The nanobody covered a patch on a tail protein from Alphaproteobacteria, made up of exposed strand surfaces, the loops beside them and the start of the chain. The patch offered both hydrophobic side chains to pack against and backbone groups to hydrogen bond with. Every structure and binding outcome described here came from prediction, and none from experiment.

Target sequence: MITPGRLDLTVQRWSPFDYTIQLPVGIDFTGATAAMQARLYRDAPGEPILSLVNASSAGQGLSFTTETTDDIATSFLRIRINETTAEAILLNAGKAGADVVLAYDIHITGGGFAKTRWYEGALIVRAGATQ

Starting nanobody: QVQLQESGGGLVQPGGSLRLSCAASGRTSPDYQTSWFRQAPGKEREFVAVASNEGNLLFYADSVQGRFTVSRDDAKNTVYLQMNSLKPEDTAVYYCAITQYYPGGKPKIYWGQGTQVTVSS

Residues are numbered sequentially along each chain, not by an antibody scheme. In the starting model, Q33 of the binder's CDR1 hydrogen bonded to the backbone of target Q22, L23 and V25. CDR2 lay against the target's N-terminal segment and nearby hydrophobic residues, while CDR3 and the framework covered target E67, T69, D70, I72, T74 and F76. Each variant was made from the best design so far, called the reference, and compared with it.

The first variant carried L57T in CDR2, and its predicted binding was weaker. The leucine had nestled among target I2, P24, W118 and Y119, whereas the variant could not be placed on the target with confidence. Threonine is shorter and partly polar, so it probably filled this hydrophobic patch poorly.

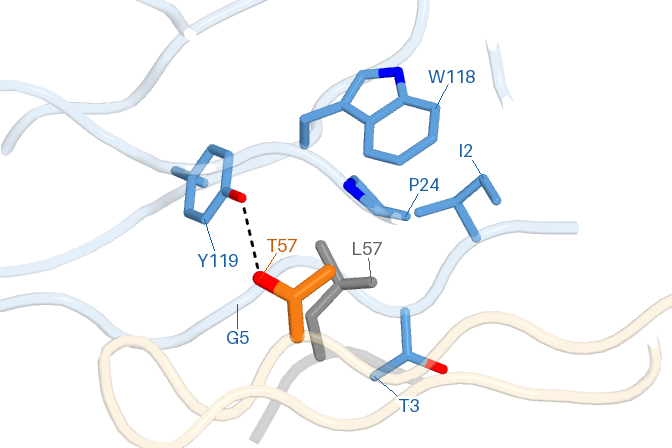
L57T near target I2, P24, W118 and Y119, with the old side chain in gray, the new one in orange and target residues in blue. Dashes in these pictures mark polar contacts in a single prediction; the discussion ignores those that don't recur across predictions.

G55E, also in CDR2, was expected to reduce affinity. The glycine had formed a backbone-to-backbone hydrogen bond with target R6, and with glutamate no reliable pose emerged. Where two main chains approach so closely, a long, charged side chain may be hard to accommodate.

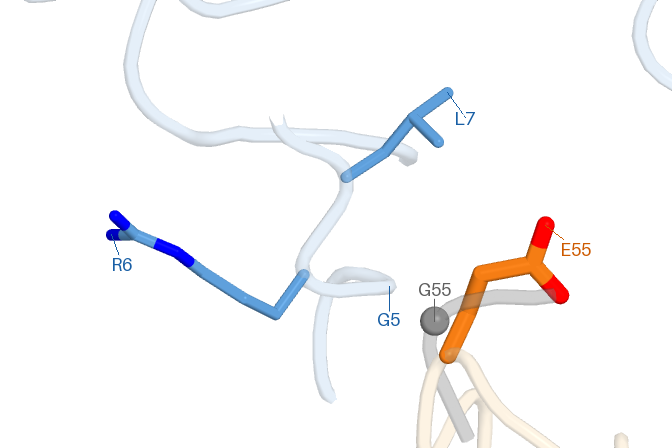
G55E beside target G5, R6 and L7.

Pairing G55A with G104R in CDR3 left predicted binding about the same. Alanine kept the backbone bond to target R6 and added packing against target G5 and Y119. Binder L57 also reached target G5, but binder L58 lost its backbone bond to target T3. Neither residue at binder position 104 made a lasting contact. The starting design remained the reference.

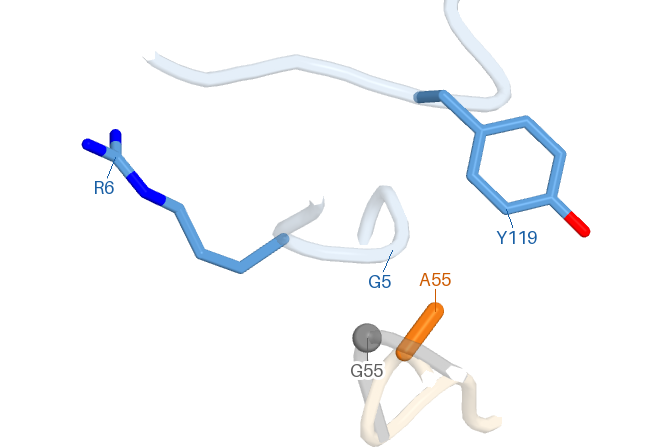
G55A with target G5, R6 and Y119.

The CDR2 double mutation L57S and L58K was disfavored by the calculation. It yielded no trustworthy pose, where the reference had hydrophobic packing from L57 and a backbone bond from L58 to target T3. A small polar residue at 57 was a plausible cause, as with threonine, although the lysine may have contributed.

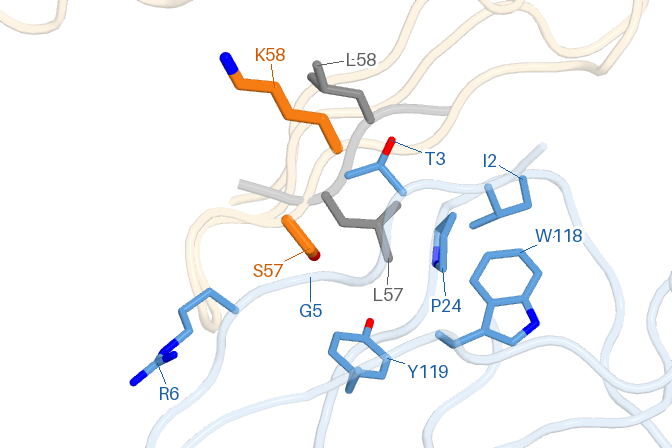
L57S and L58K near target I2, T3, P24, W118 and Y119.

With P107S in CDR3, the modelled interface deteriorated. The proline had rested against target E67, T74 and F76, with its backbone hydrogen bonded to target T69. The serine variant found no convincing placement. Proline supplies a nonpolar ring and restrains the backbone, and either property could have mattered.

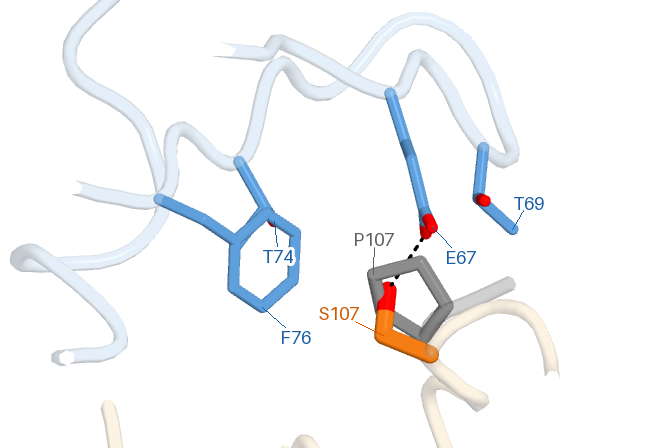
P107S among target E67, T69, T74 and F76.

A variant combining Y32N in CDR1 with P107A was predicted to bind more weakly. Binder Y32 had made no persistent contact, while P107 had engaged four target residues. The pose again became uncertain, which was consistent with a role for the proline ring but did not separate the two mutations.

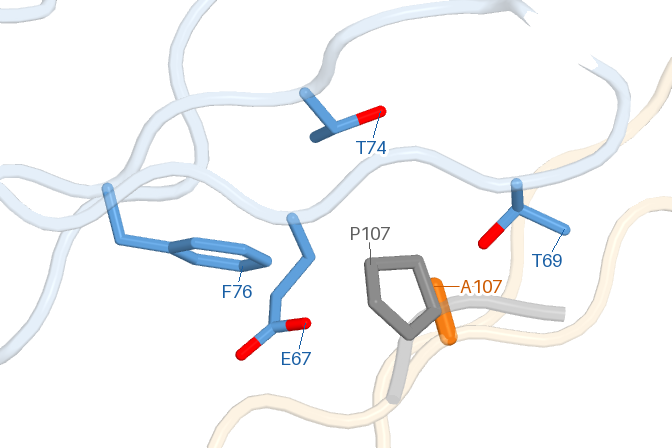
P107A near target E67, T69, T74 and F76, with the variant laid onto the reference pose.

Predicted binding was weaker for K106N in CDR3. The lysine had only grazed target E67, yet the variant had no dependable pose. Losing a positive charge near that glutamate might have mattered, but so slight a contact explained little.

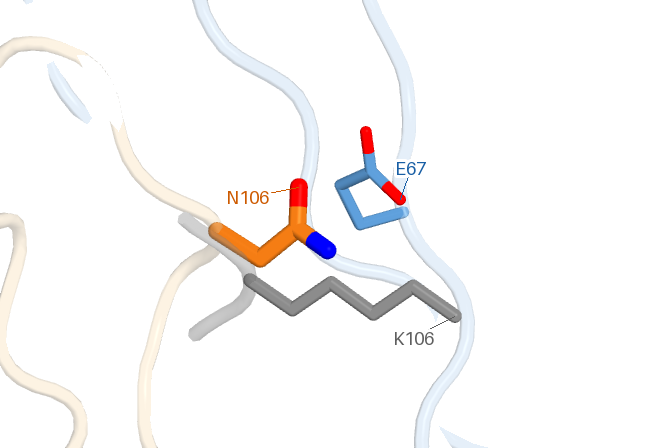
K106N beside target E67.

G104R on its own was expected to enhance affinity, and this variant became the reference. Like the glycine, the arginine had no sustained contact with the target, and the only gain was binder L57 packing against target G5. The contacts did not explain the benefit, though a change in CDR3 flexibility was possible. In hindsight, G55A appeared to have cancelled this advantage when the two were paired.

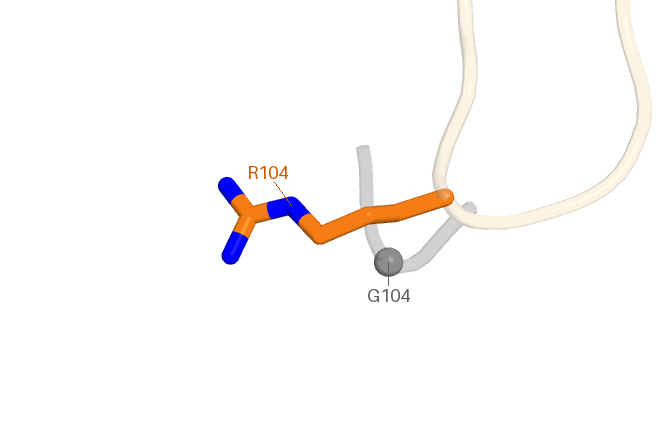
G104R, with no target residue close enough to be drawn.

The calculation disfavored Q100W in CDR3. The glutamine's backbone had hydrogen bonded to target Q22, whereas tryptophan merely brushed that residue. A side-chain replacement leaves the backbone atoms in place chemically, so the bulky ring presumably shifted the loop out of bonding position.

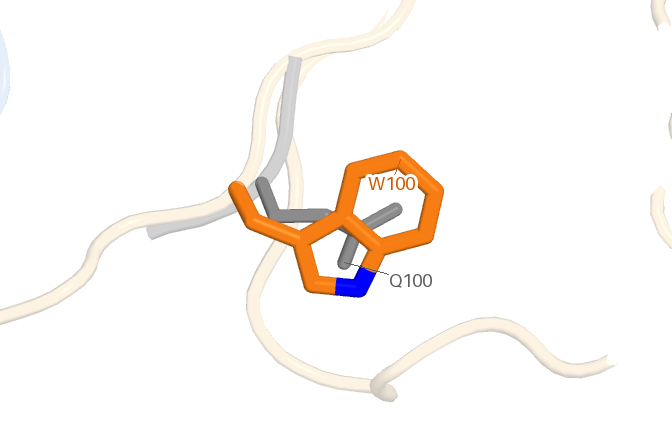
Q100W, with no target residue near enough to be shown.

K106R together with P107A was predicted to bind much more weakly. Lysine had packed against target E67 in this reference, but arginine hardly reached it. Alanine preserved the backbone bond to target T69 and the packing on target T74 and F76, while also losing E67. Keeping the positive charge was thus not enough in this pair, and both mutations were implicated in the retreat from the glutamate.

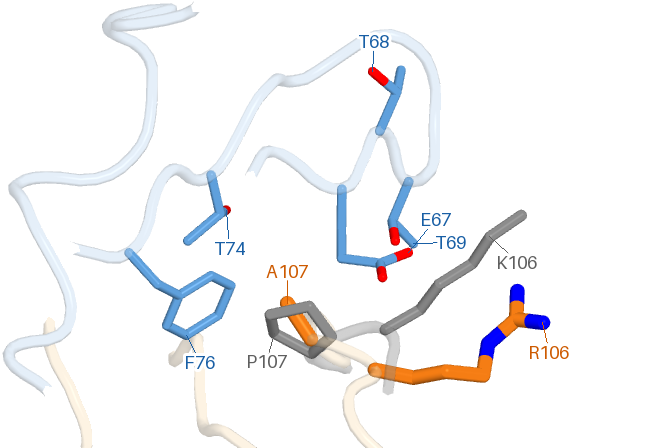
K106R and P107A with target E67, T68, T69, T74 and F76.

Y32D in CDR1 and Y102S in CDR3 together made predicted binding much stronger, and both were carried forward with G104R as the new reference. Binder position 32 still had no stable contact, and serine retained the tyrosine's backbone bond to target Q22. The contact changes lay elsewhere. Binder K106 gained a hydrogen bond to the backbone of target T68 and packing on target T69, while binder L58 and Q65 let go of target T3 and M1. Removing the two aromatic rings may have let CDR3 settle better, but neither mutation could be credited alone.

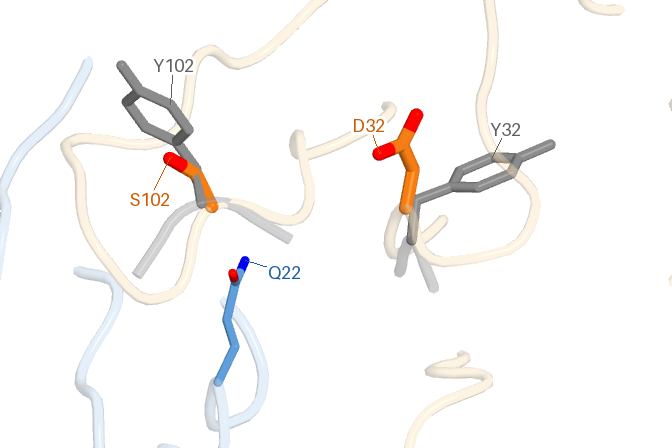
Y32D and Y102S, shown with target Q22.

For G55A combined with Y101Q in CDR3, the modelled interface deteriorated sharply. In the reference, binder G55 bonded to target R6 and binder Y101 packed against target Q22, but the variant could not be positioned reliably. Glutamine lacks the broad, flat face of tyrosine, and the alanine may have added a cost of its own.

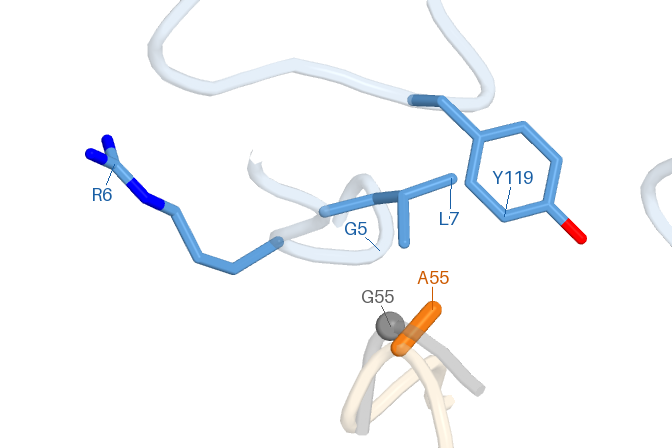
G55A near target G5, R6, L7 and Y119.

G55A with T99S in CDR3 was expected to reduce affinity greatly. The threonine had packed against target V25, and no credible pose was found after the double change. A methyl group had been added beside the backbone bond to target R6 and another removed beside V25, so their effects were confounded.

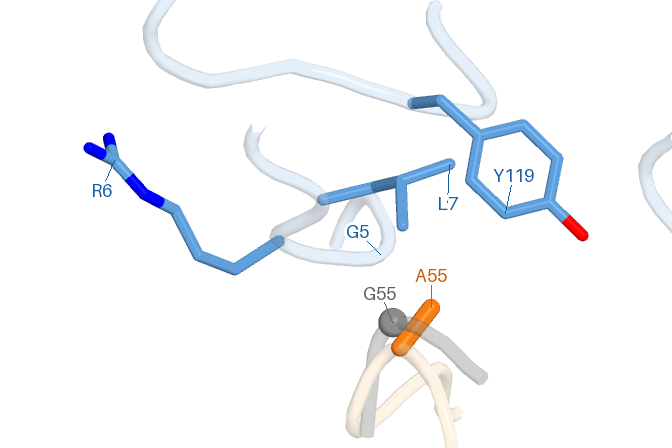
G55A and the neighboring target residues G5, R6, L7 and Y119.

Predicted binding was far weaker with Q100W and Y101Q together. Both original residues had engaged target Q22, one through its backbone and one by packing, and the variant's placement was unresolved. The tryptophan had already been unfavorable alone in the previous reference, so the contribution of Y101Q remained uncertain.

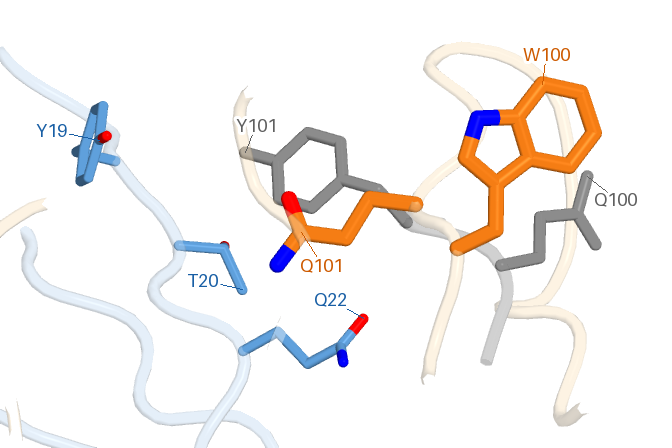
Q100W and Y101Q near target Y19, T20 and Q22.

S52Q in CDR2 was strongly disfavored by the calculation. Serine had made no steady contact, and glutamine only skimmed target Q22 and Y119. However, nearby binder E54 lost its hydrogen bonds to target Y19 and the Q22 backbone, along with its packing on target I21. Gains by binder Q33, L57 and L58, at target P24, Y119 and T3 respectively, did not compensate. The longer side chain probably displaced E54, showing how a residue can matter without touching the target.

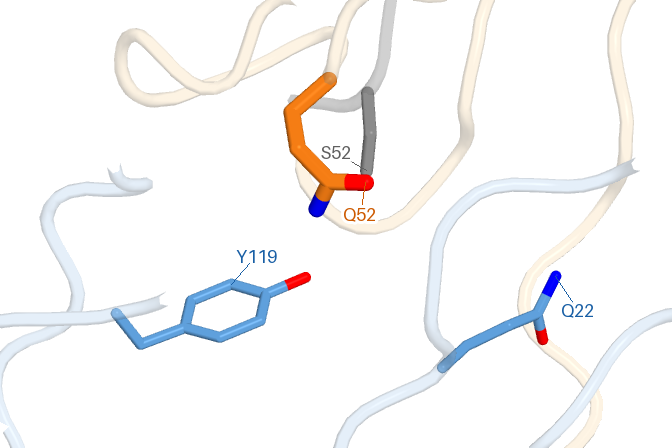
S52Q with target Q22 and Y119.

The variant bearing G55S and T99K was predicted to bind far more weakly. It gave no confident model of the complex, unlike the reference with its G55 bond to target R6 and T99 packing on target V25. A long, charged lysine seemed a poor partner for valine, though the serine could also have crowded the backbone contact.

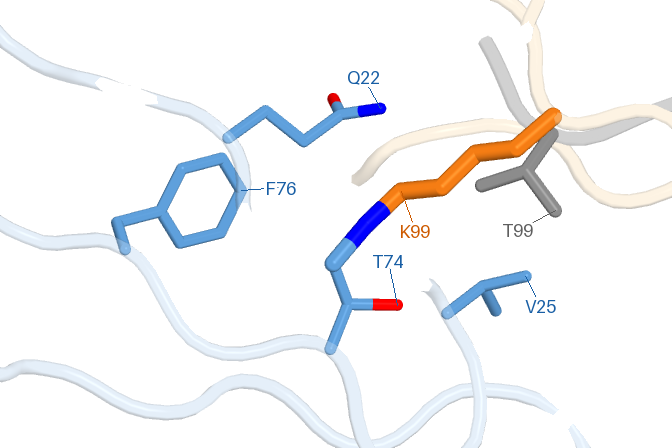
T99K near target Q22, V25, T74 and F76.

T99S alone caused a large deterioration in the modelled interface. Serine still packed against target V25 and even added a hydrogen bond to target Q22, but binder E54 and Q100 lost their bonds to that same residue. Binder L57, L58 and Q65 meanwhile gained contacts with target P4, T3 and M1. Threonine's methyl group may have helped seat the loops around Q22, and its removal could have accounted for much of the loss seen when paired with G55A.

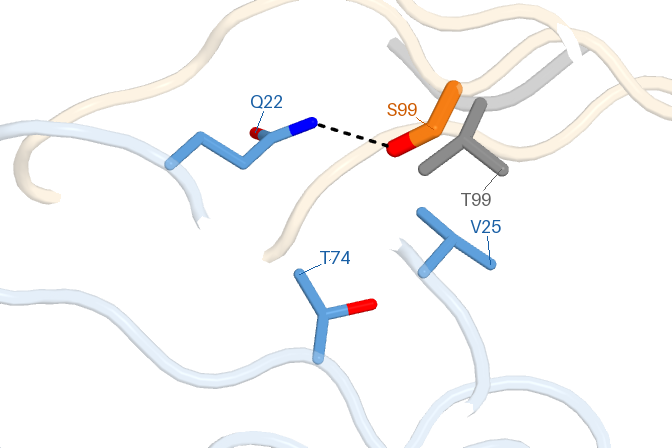
T99S with target Q22, V25 and T74.

The best design overall carried Y32D, Y102S and G104R. Its predicted binding was much stronger than that of the starting nanobody, and its interface was modelled with confidence.

Final nanobody: QVQLQESGGGLVQPGGSLRLSCAASGRTSPDDQTSWFRQAPGKEREFVAVASNEGNLLFYADSVQGRFTVSRDDAKNTVYLQMNSLKPEDTAVYYCAITQYSPRGKPKIYWGQGTQVTVSS

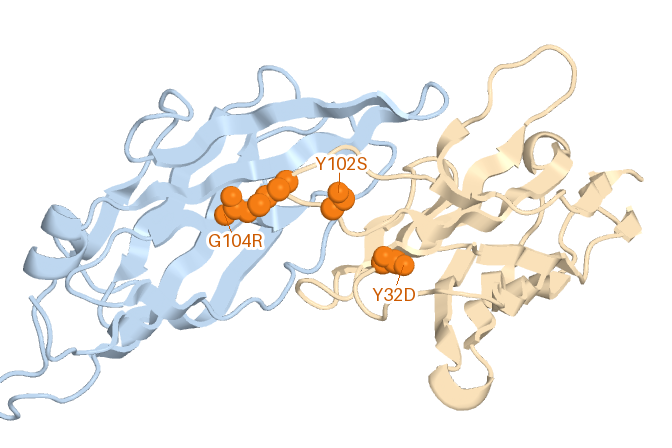
The final complex, with the target in pale blue, the binder in pale orange and the side chains that differ from the start as orange spheres.

The predictions favored a binder that surrounded target Q22 with hydrogen bonds, from the polar side chains of Q33 and E54 and the backbone at positions 100 and 102, with Y101 packed alongside. That arrangement fared best with a small serine at binder position 52, threonine at 99 against target V25, and glutamine rather than tryptophan at 100. The target's hydrophobic patch around P24 and W118 suited leucine at 57, with F59 covering target I2, I27 and F113, and glycine at 55 was the safest partner for the target's R6 backbone. On the other side, the calculations preferred binder K106 and P107 against target E67 and T69, while binder F37, I109 and W111 enclosed target I72. Away from direct side-chain contacts, they favored R104 and the D32 and S102 pair.

The changes to avoid, by these predictions, were small polar residues at binder position 57, added bulk at 52, 55 or 100, and replacement of T99, K106 or P107. Extra contacts with the target's N-terminal segment did not make up for hydrogen bonds lost around target Q22.